Mutation trials on an antibody Fv against a KEOPS complex subunit

The target was a KEOPS complex subunit from a Candidatus Jordarchaeia archaeon.

Target sequence, possibly a single domain of the protein: MVQIKASINIECQNQKQAEIITKSLTPDNKPLPENISIDMSFKGREVKIVVECICRIETFISTLDDILASICLTESLISLAER

Starting Fv, numbered sequentially along each chain: VH: QVQLQESGPGLVKPSETLSLTCTVSGGSSSIRGYYLGWIRQPPGKGLEWIGSIYGRGRTNYNPSLKSRVTISVDTSKNQFSLKMNSMTAADTAVYYCARDERFRISFSGFPPELYFDYWGQGTLVTVSS VL: QSALTQPPSVSGAPGQRVAISCTGSSANGGSFNFVHWYQQLPRTAPKLLIYGDDDRPSGVPDRFSGSQSGTSASLVITGLQPEDEADYFCQSREFGTGYAVFGTGTKVTVL

Predicted starting complex, target first:
């Protein structure tokens, strides 16, 4: 078990997109293990995602992959809606 | 502009319960989606974090105070409250409510790193017989 | 929870550079825990001065900056002004619990 922290900053085109991405990253209703924290926020055009754990590296990578996949899907949907 | 205002009694007798309320107004003032905190400062001394609350009532308390502290939220009134039991002279302090600037989606587990960008002006609570 | 240690006071003349240290356990150091800084003018509420990795809220002059190395952090004030005379508090947290921890406070005196 190690302490792991990652911070992801995303600069959106405008505040509305930042809000949509942040609010669309709502997790499934599954509870997280007590040793993992996922915090998503926005301010202006910036989305900040902080993932922290006291865990194995493999668990952290899996968590991060799920978050990134959700961001990719959300960004694609925003892009389609704006076309 | 977001504004926070503490309200409650300025004088509490020993062994009684302190009850304070913070009203959040102005700007993007909704308390839903924000971490909210209570911090105190004894006269001439430093700051002590009492606890924080998020969402519909997820609380995190200073371990040294946890047994006598309750923080609650009323989103319909845009208010959150501090209740502290068994007050003593050592609890005499200025009590501040505070909120961070960022809207957050925060998941179960342990709370995120908090910092407080908006503060009330503080209310002095004196514990005296 | 242990408070973070700060010098009780520092002083400098107008225009000088002063630095305030903030030291504690490994939970307040490096990229794992940021150290945030607050300015408290006499008889007022604390005001956020530095947060995260040396970020400043709107309206805070760039003569205020923060840095972290290991389990130590510093607030640096360059071009010291009379209005900078105040108490300064660092704040971090205990990783894994989220308990906020404030520093002991430093009074800055402008000579």
């Amino acid at each position: 078990m190690v302490q792991i922290k990652a911070s992801i900053n995303i600069e959106c085109q405008n505040q509305k997109q930042a809000e949509i991405i942040t609010k669309s990253l709502t997790p499934d209703n599954k509870p997280l293990p007590e040793n993992i924290s996922i915090d998503m926020s926005f301010k202006g055009r910036e989305v900040k995602i902080v993932v922290e754990c006291i865990c194995r590296i493999e668990t952290f990578i899996s968590t991060l992959d799920d978050i990134l996949a959700s961001i990719c899907l959300t960004e694609s949907l925003i892009s389609l809606a704006e076309r | 502009q977001v504004q926070l205002q503490e309200s409650g009694p300025g004088l509490v007798k020993p062994s009684e319960t302190l009850s304070l309320t913070c009203t959040v107004s102005g700007g993007s003032s909704s308390i839903r989606g924000y971490y909210l905190g209570w911090i105190r400062q004894p006269p001439g001394k430093g700051l002590e974090w009492i606890g924080s609350i998020y969402g519909r009532g997820r609380t995190n308390y200073n371990p040294s105070l946890k047994s006598r502290v309750t923080i609650s939220v009323d989103t319909s009134k845009n208010q959150f409250s501090l209740k502290m039991n068994s007050m003593t002279a050592a609890d005499t302090a200025v009590y501040y409510c505070a909120r961070d600037e960022r809207f957050r989606i925060s998941f179960s587990g342990f709370p995120p790193e908090l910092y407080f960008d908006y503060w009330g002006q503080g209310t002095l609570v004196t514990v005296s017989s | 929870q242990s408070a973070l240690t700060q010098p009780p006071s520092v002083s400098g003349a107008p225009g000088q550079r002063v630095a305030i240290s903030c030291t504690g356990s490994s939970a307040n150091g490096g990229s794992f825990n940021f150290v945030h800084w607050y300015q408290q003018l006499p008889r007022t509420a604390p005001k956020l001065l530095i947060y995260g990795d040396d970020d400043r809220p709107s309206g805070v002059p760039d003569r205020f900056s923060g840095s972290q190395s290991g389990t130590s952090a510093s607030l640096v004030i360059t071009g010291l002004q009379p209005e900078d005379e105040a108490d300064y508090f660092c704040q971090s947290r205990e990783f894994g619990t989220g308990y906020a921890v404030f520093g002991t406070g430093t009074k800055v005196t402008v000579l």

All structures here were predicted, and every verdict on binding was computed from their interfaces rather than measured.

Trial 1. Heavy-chain R104->A was combined with light-chain F32->L. R104, in CDR-H3, had formed a salt bridge with target D39, while F32, in CDR-L1, had rested against target Q3, I4 and K5 and made a backbone hydrogen bond to K5. The modelled interaction got much weaker, and the starting design remained the parent. The variant could not be placed reliably on the target. Loss of the charge pair, the aromatic surface or both may have been responsible.

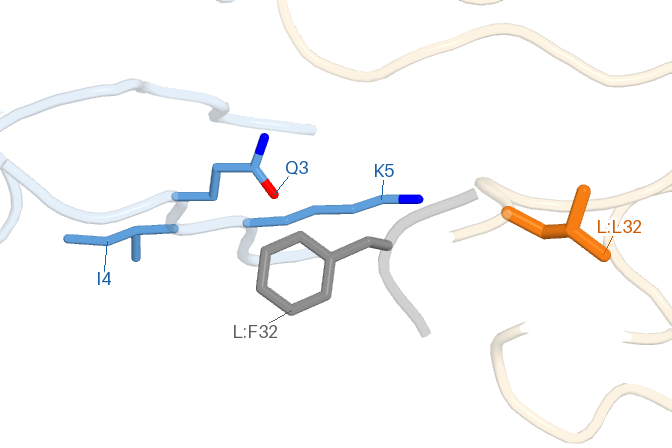
Light-chain F32->L overlaid on the parent's pose near target Q3, I4 and K5, with the old side chain in gray, the new one in orange and target residues in blue. Each close-up shows one of several predicted models, with close polar atoms joined by dashes; the text follows the consensus of the predictions, so the two can differ.

Trial 2. Light-chain F95->W enlarged a CDR-L3 ring that had touched target Q3, E52 and I54. The mutation was predicted to be harmless but offered no advantage, and it was not kept. W95 still lay against Q3 and I54 and now hydrogen-bonded to E52, while heavy-chain S108 gained a hydrogen bond to target S37. The site apparently had room for a larger aromatic group without rewarding it.

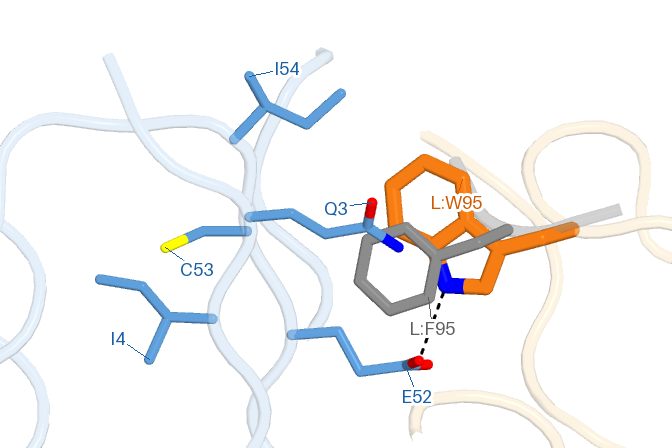
Light-chain F95->W beside target Q3, E52 and I54.

Trial 3. Light-chain F95->H put an imidazole in place of the same phenyl ring, next to target Q3, E52 and I54. This was predicted to impair binding, so the parent stayed. No dependable pose emerged to show new contacts. Since tryptophan had been tolerated, histidine was perhaps too small or too polar to cover the hydrophobic side chain of target I54.

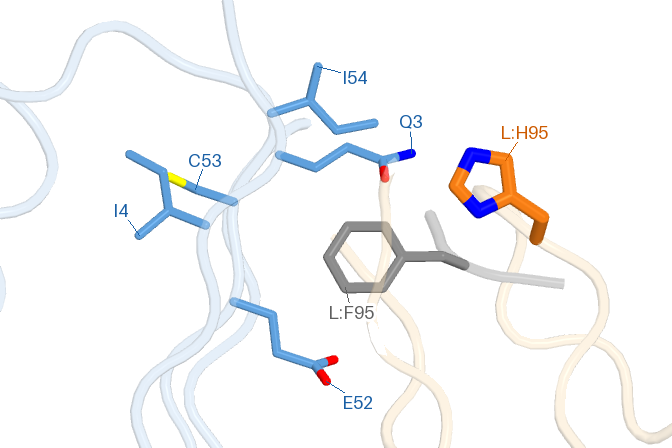
Light-chain F95->H overlaid on the parent's pose, with target Q3, E52 and I54.

Trial 4. Heavy-chain R102->S and F110->L were made together in CDR-H3. R102 had lain along target S41, F42 and K43, with a hydrogen bond to S41 and a salt bridge to E46. F110 had covered target N35, I36, S37 and E52, and its backbone had hydrogen-bonded to S37. The pair was predicted to weaken binding greatly and was discarded. The binding geometry was too uncertain to interpret. Both replacements were smaller and one removed a charge, but their separate costs could not be told apart.

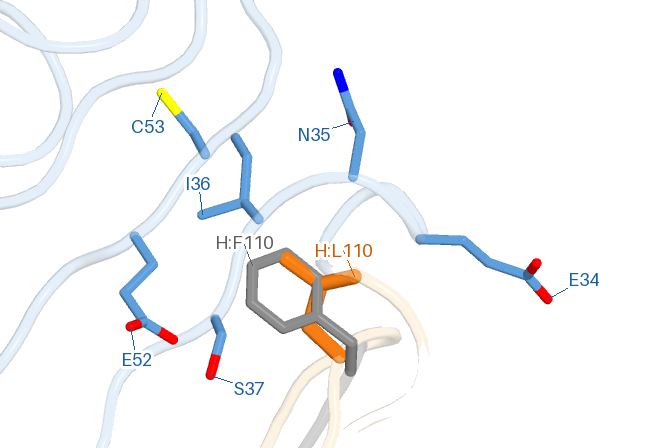
Heavy-chain F110->L with target N35, I36, S37 and E52.

Trial 5. Heavy-chain I105->F changed a CDR-H3 residue that had contacted target T22, K23 and M40 and shared a main-chain hydrogen bond with M40. The modelled interaction got much stronger, and this variant became the parent. F105 spread across target helix residues E19, T22 and K23 and reached T26, although the M40 contacts disappeared. Heavy-chain R102 added contact with target K48 and a hydrogen bond to the E46 backbone, and heavy-chain S108 met target L32. Meanwhile, heavy-chain F103 left target K23, and heavy-chain F107 left target P27 and L32. The flat phenyl ring probably fitted the helix surface better than isoleucine, lying over the nonpolar parts of its side chains as the loop resettled.

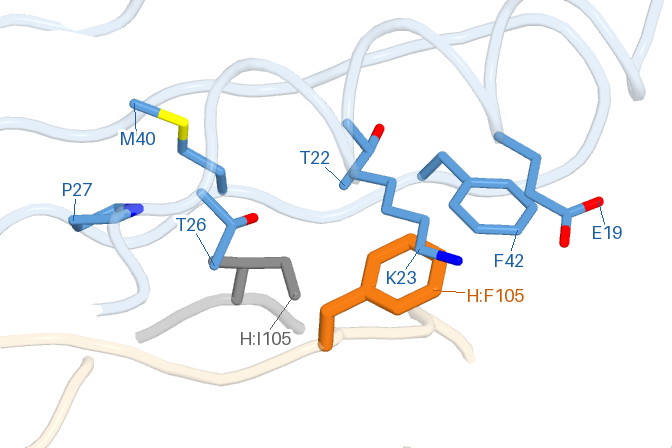
Heavy-chain I105->F among target E19, T22, K23, T26 and M40.

Trial 6. Heavy-chain F103->V and F107->L exchanged two CDR-H3 rings for aliphatic groups. F103 had touched target F42 and paired with its backbone, whereas F107 only grazed target I38 and D39 in this parent. Together they were predicted to be very harmful, and neither was carried forward from this trial. V103 preserved the F42 contacts, and L107 reached target T26 and L32 and bonded to the I38 backbone. Other main-chain bonds formed, but heavy-chain F105 lost target E19, and heavy-chain R104 and S108 lost their packing against target D39 and L32, respectively. The loop may have shifted into a poorer arrangement, though neither mutation could be blamed alone.

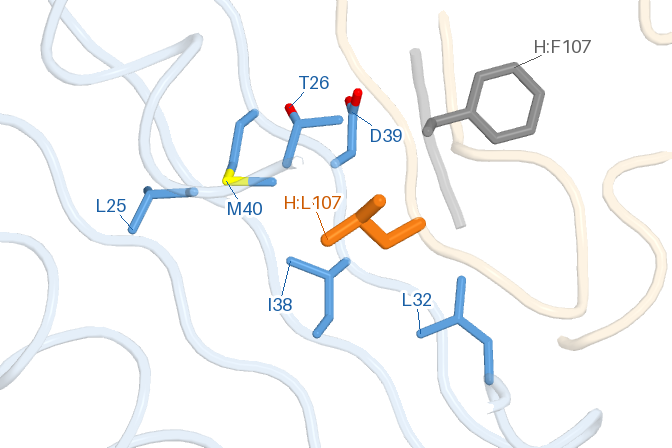
Heavy-chain F107->L with target T26, L32, I38 and D39.

Trial 7. Heavy-chain R102->I replaced the arginine that had stretched across target S41, F42, K43 and K48, hydrogen-bonding to S41 and the E46 backbone and pairing with the E46 charge. Predicted binding was severely impaired, and the parent was retained. The variant had no trustworthy placement. A short, branched hydrocarbon cannot supply arginine's reach, charge or side-chain hydrogen bonds, which likely explained the loss.

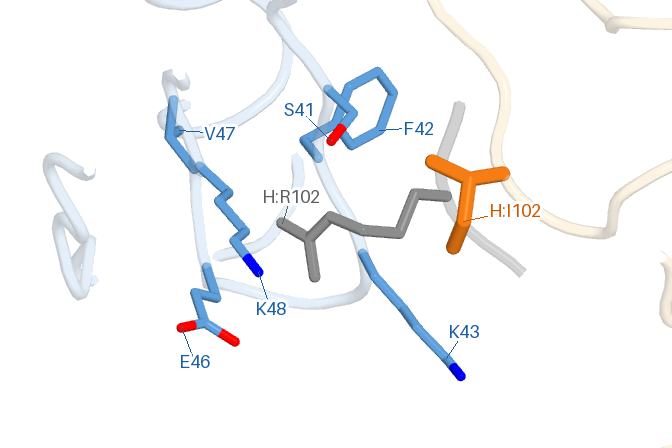
Heavy-chain R102->I beside target S41, F42, K43, E46 and K48.

Trial 8. Heavy-chain S108->G was paired with light-chain F32->H. S108, in CDR-H3, had touched target L32 and used its backbone to hydrogen-bond with target S37 and I38. F32 was only in marginal contact with target Q3, I4 and K5. The combination was predicted to weaken binding sharply and was dropped. New contacts could not be assigned with confidence. Glycine may have loosened the loop's backbone pairing, or histidine may have suited its site poorly.

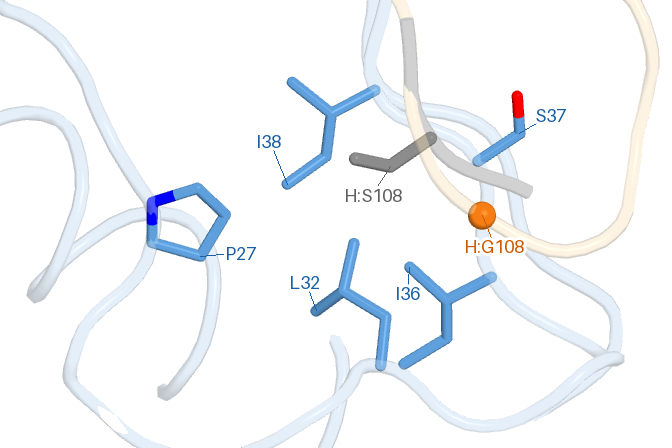
Heavy-chain S108->G near target L32, S37 and I38.

Trial 9. Heavy-chain F103->V was combined with heavy-chain Y115->V, also in CDR-H3. F103 had leaned on target F42 and bonded to its backbone, while Y115 had no consistent contact with the target. The pair was predicted to improve binding and joined F105 in the new parent. V103 kept the F42 interactions, and V115 likewise made no lasting contact. Target K43 switched its salt bridge from heavy-chain E101 to heavy-chain D117, and heavy-chain F110 lost contact with target I36. An indirect change in loop shape seemed plausible, but the gain could not be credited to either valine alone.

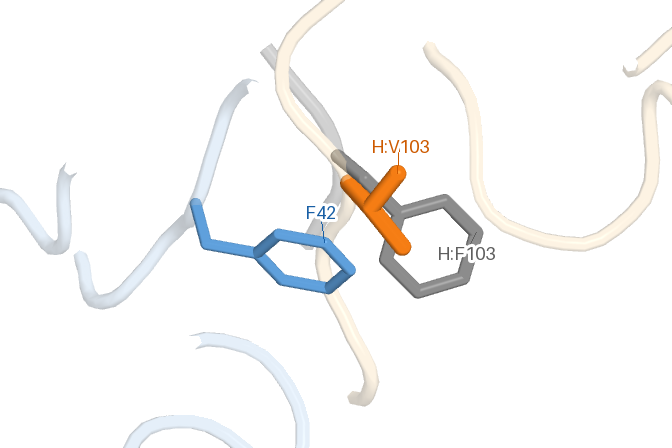
Heavy-chain F103->V next to target F42.

Trial 10. Heavy-chain V103->F and F105->I restored two starting residues while leaving V115 in place. V103 had contacted target F42, and F105 had covered target E19, T22, K23 and F42. The modelled interaction became far weaker, so the parent stood. F103 touched target K23 and F42, while I105 packed only against K23 and regained the main-chain bond to target M40. Heavy-chain E101 again paired with target K43, but heavy-chain R102 lost its bond to the target E46 backbone. Reduced coverage of the helix was a likely cause, in line with trial 5, although position 103 could have contributed.

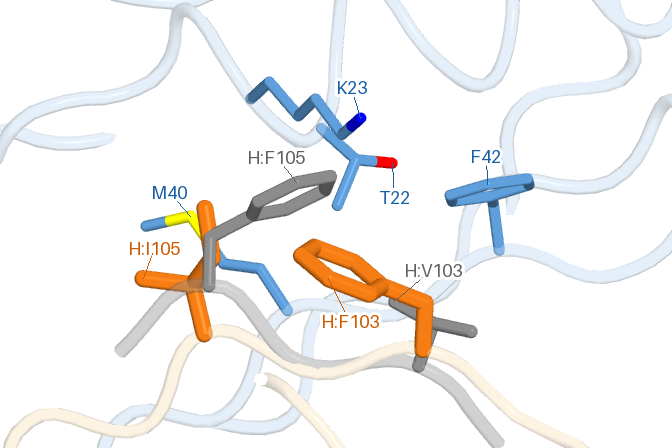
Heavy-chain F105->I and V103->F near target T22, K23, M40 and F42, with the parent overlaid on the variant's pose.

Trial 11. Heavy-chain F107->L was made alone, at a residue with no persistent target contact in this parent. It was predicted to be harmless, leaving binding about the same, and was not adopted. L107 did not engage the target either. The ring seemed dispensable here, suggesting that the loss in trial 6 depended on the surrounding sequence, which then still included heavy-chain Y115.

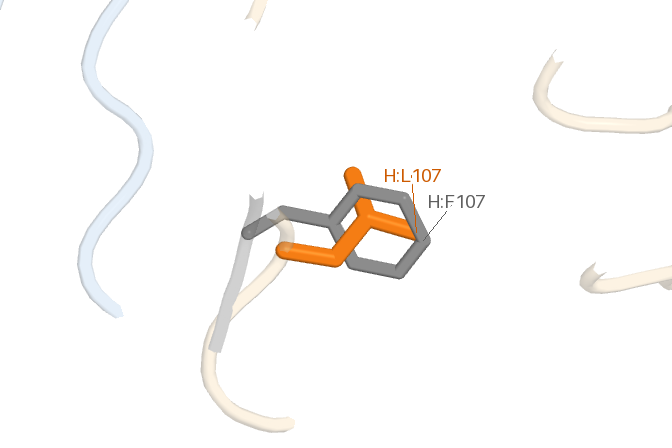
Heavy-chain F107->L, with no target residue near enough to be drawn.

Trial 12. Heavy-chain F105->W enlarged the ring that had sat against target E19, T22, K23 and F42. The mutation was predicted to be very harmful and was rejected. No reliable complex was obtained. The indole was probably too bulky or the wrong shape for the space between the target helix and F42, so aromatic character alone did not seem sufficient.

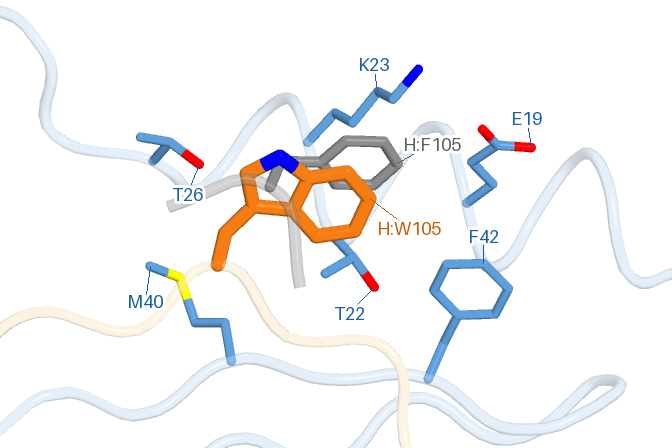
Heavy-chain F105->W among target E19, T22, K23 and F42.

Trial 13. Heavy-chain F105->L came with light-chain F34->L. F105 had contacted target E19, T22, K23 and F42, while F34, in CDR-L1, had only brushed target K5. The modelled interaction got much weaker, leaving the parent unchanged. L105 held T22 and K23 and bonded to the target M40 backbone but missed E19 and F42. L34 remained at the fringe of K5. The smaller footprint at position 105 was the more visible explanation, though a light-chain effect could not be excluded.

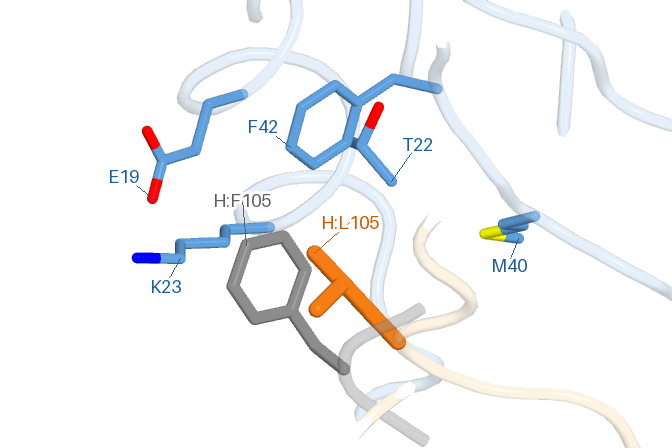
Heavy-chain F105->L with target E19, T22, K23, M40 and F42.

Trial 14. Heavy-chain D117->Q put a neutral amide in place of the CDR-H3 carboxylate that had formed a salt bridge with target K43. This was predicted to impair binding greatly, and D117 was kept. Q117 found no stable partner on the target, and light-chain F32 lost its backbone hydrogen bond to target K5. A negative charge near K43 appeared important in this parent, perhaps also for holding the loop base in position.

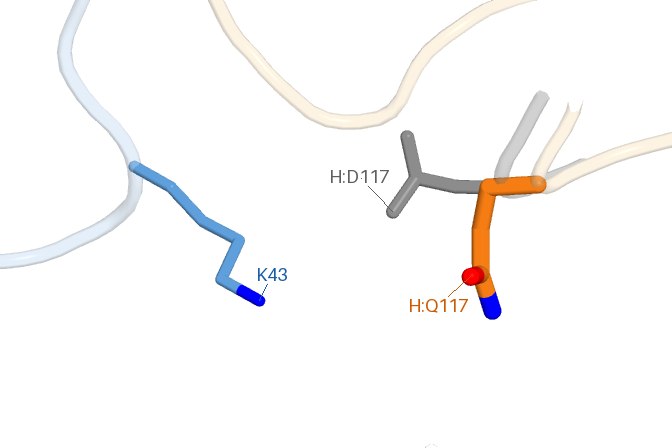
Heavy-chain D117->Q beside target K43.

Trial 15. Heavy-chain V103->M lengthened the residue that had touched target F42 and paired with its backbone. The change was predicted to weaken binding and was not retained. M103 made the same contacts, and heavy-chain E101 regained its salt bridge with target K43, so the contacts did not explain the result.

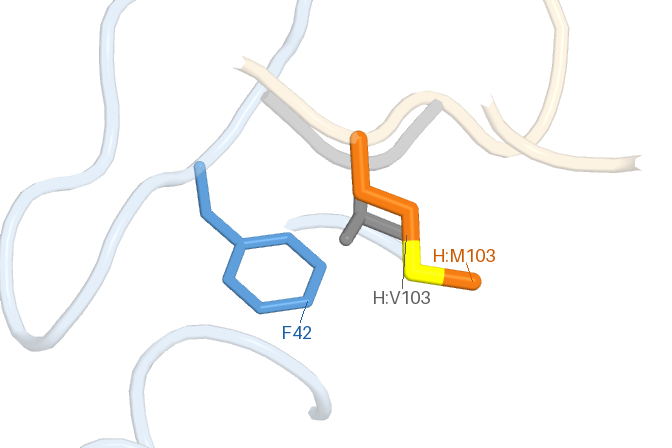
Heavy-chain V103->M next to target F42.

Trial 16. Heavy-chain F105->I was made on its own, replacing the ring that had lain against target E19, T22, K23 and F42. The modelled interaction became much weaker, and the parent was kept. I105 touched T22 and K23 and bonded to the target M40 backbone, but did not reach E19 or F42. Target K43 swapped heavy-chain D117 for E101, and heavy-chain S108 lost its backbone bond to target S37. New contacts from heavy-chain S106 to target D39 and heavy-chain F107 to target P27 evidently did not compensate. This reversal supported the inference that the phenyl ring both covered the helix and influenced how the rest of the loop sat.

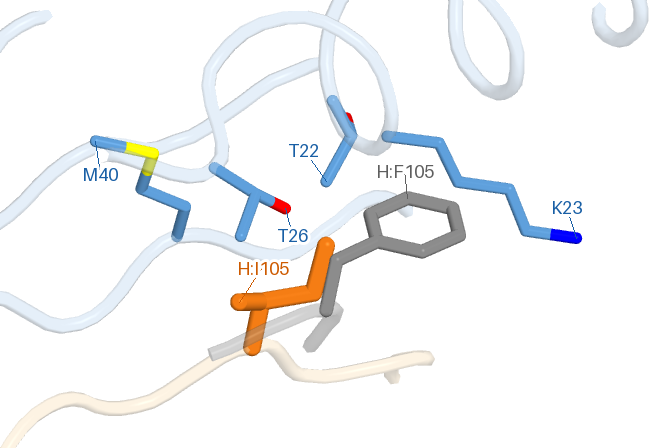
Heavy-chain F105->I near target T22, K23, T26 and M40, with the parent overlaid on the variant's pose.

The best design was the one from trial 9, carrying heavy-chain F103->V, I105->F and Y115->V with an unchanged light chain. It was predicted to bind much more strongly than the starting Fv, and its interface was modelled with moderate confidence.

Final sequence: VH: QVQLQESGPGLVKPSETLSLTCTVSGGSSSIRGYYLGWIRQPPGKGLEWIGSIYGRGRTNYNPSLKSRVTISVDTSKNQFSLKMNSMTAADTAVYYCARDERVRFSFSGFPPELVFDYWGQGTLVTVSS VL: QSALTQPPSVSGAPGQRVAISCTGSSANGGSFNFVHWYQQLPRTAPKLLIYGDDDRPSGVPDRFSGSQSGTSASLVITGLQPEDEADYFCQSREFGTGYAVFGTGTKVTVL

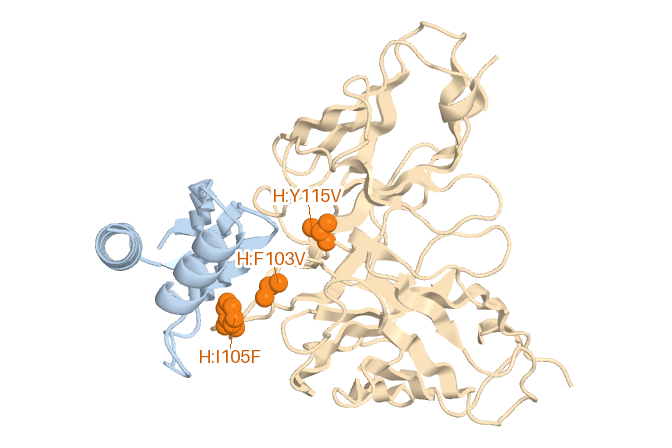
The whole final complex, with the target in pale blue, the binder in pale orange and the side chains that differ from the start as orange spheres.

For this target, the predictions favored a CDR-H3 running along the strand from target S37 to F42, held by backbone hydrogen bonds from heavy-chain V103, S108 and F110. The clearest side-chain preference was phenylalanine at heavy-chain 105, against target E19, T22, K23 and F42. Single mutations also supported arginine at heavy-chain 102, facing target S41 and E46, and aspartate at heavy-chain 117, facing target K43. Heavy-chain R104 paired with target D39, but it was never changed alone, nor were heavy-chain S108 and F110 or light-chain F32. Salt bridges from heavy-chain E113 to target K5 and light-chain R93 to target E52 went untested.

The predictions also favored valines at heavy-chain 103 and 115 as a pair, accepted phenylalanine or tryptophan at light-chain 95 beside target I54, and tolerated leucine at heavy-chain 107 once both valines were present. They argued against isoleucine or tryptophan at heavy-chain 105, uncharged replacements at heavy-chain 102 or 117, methionine at heavy-chain 103 and histidine at light-chain 95. Recovering the backbone bond to target M40 never made up, in these models, for poorer coverage of the helix.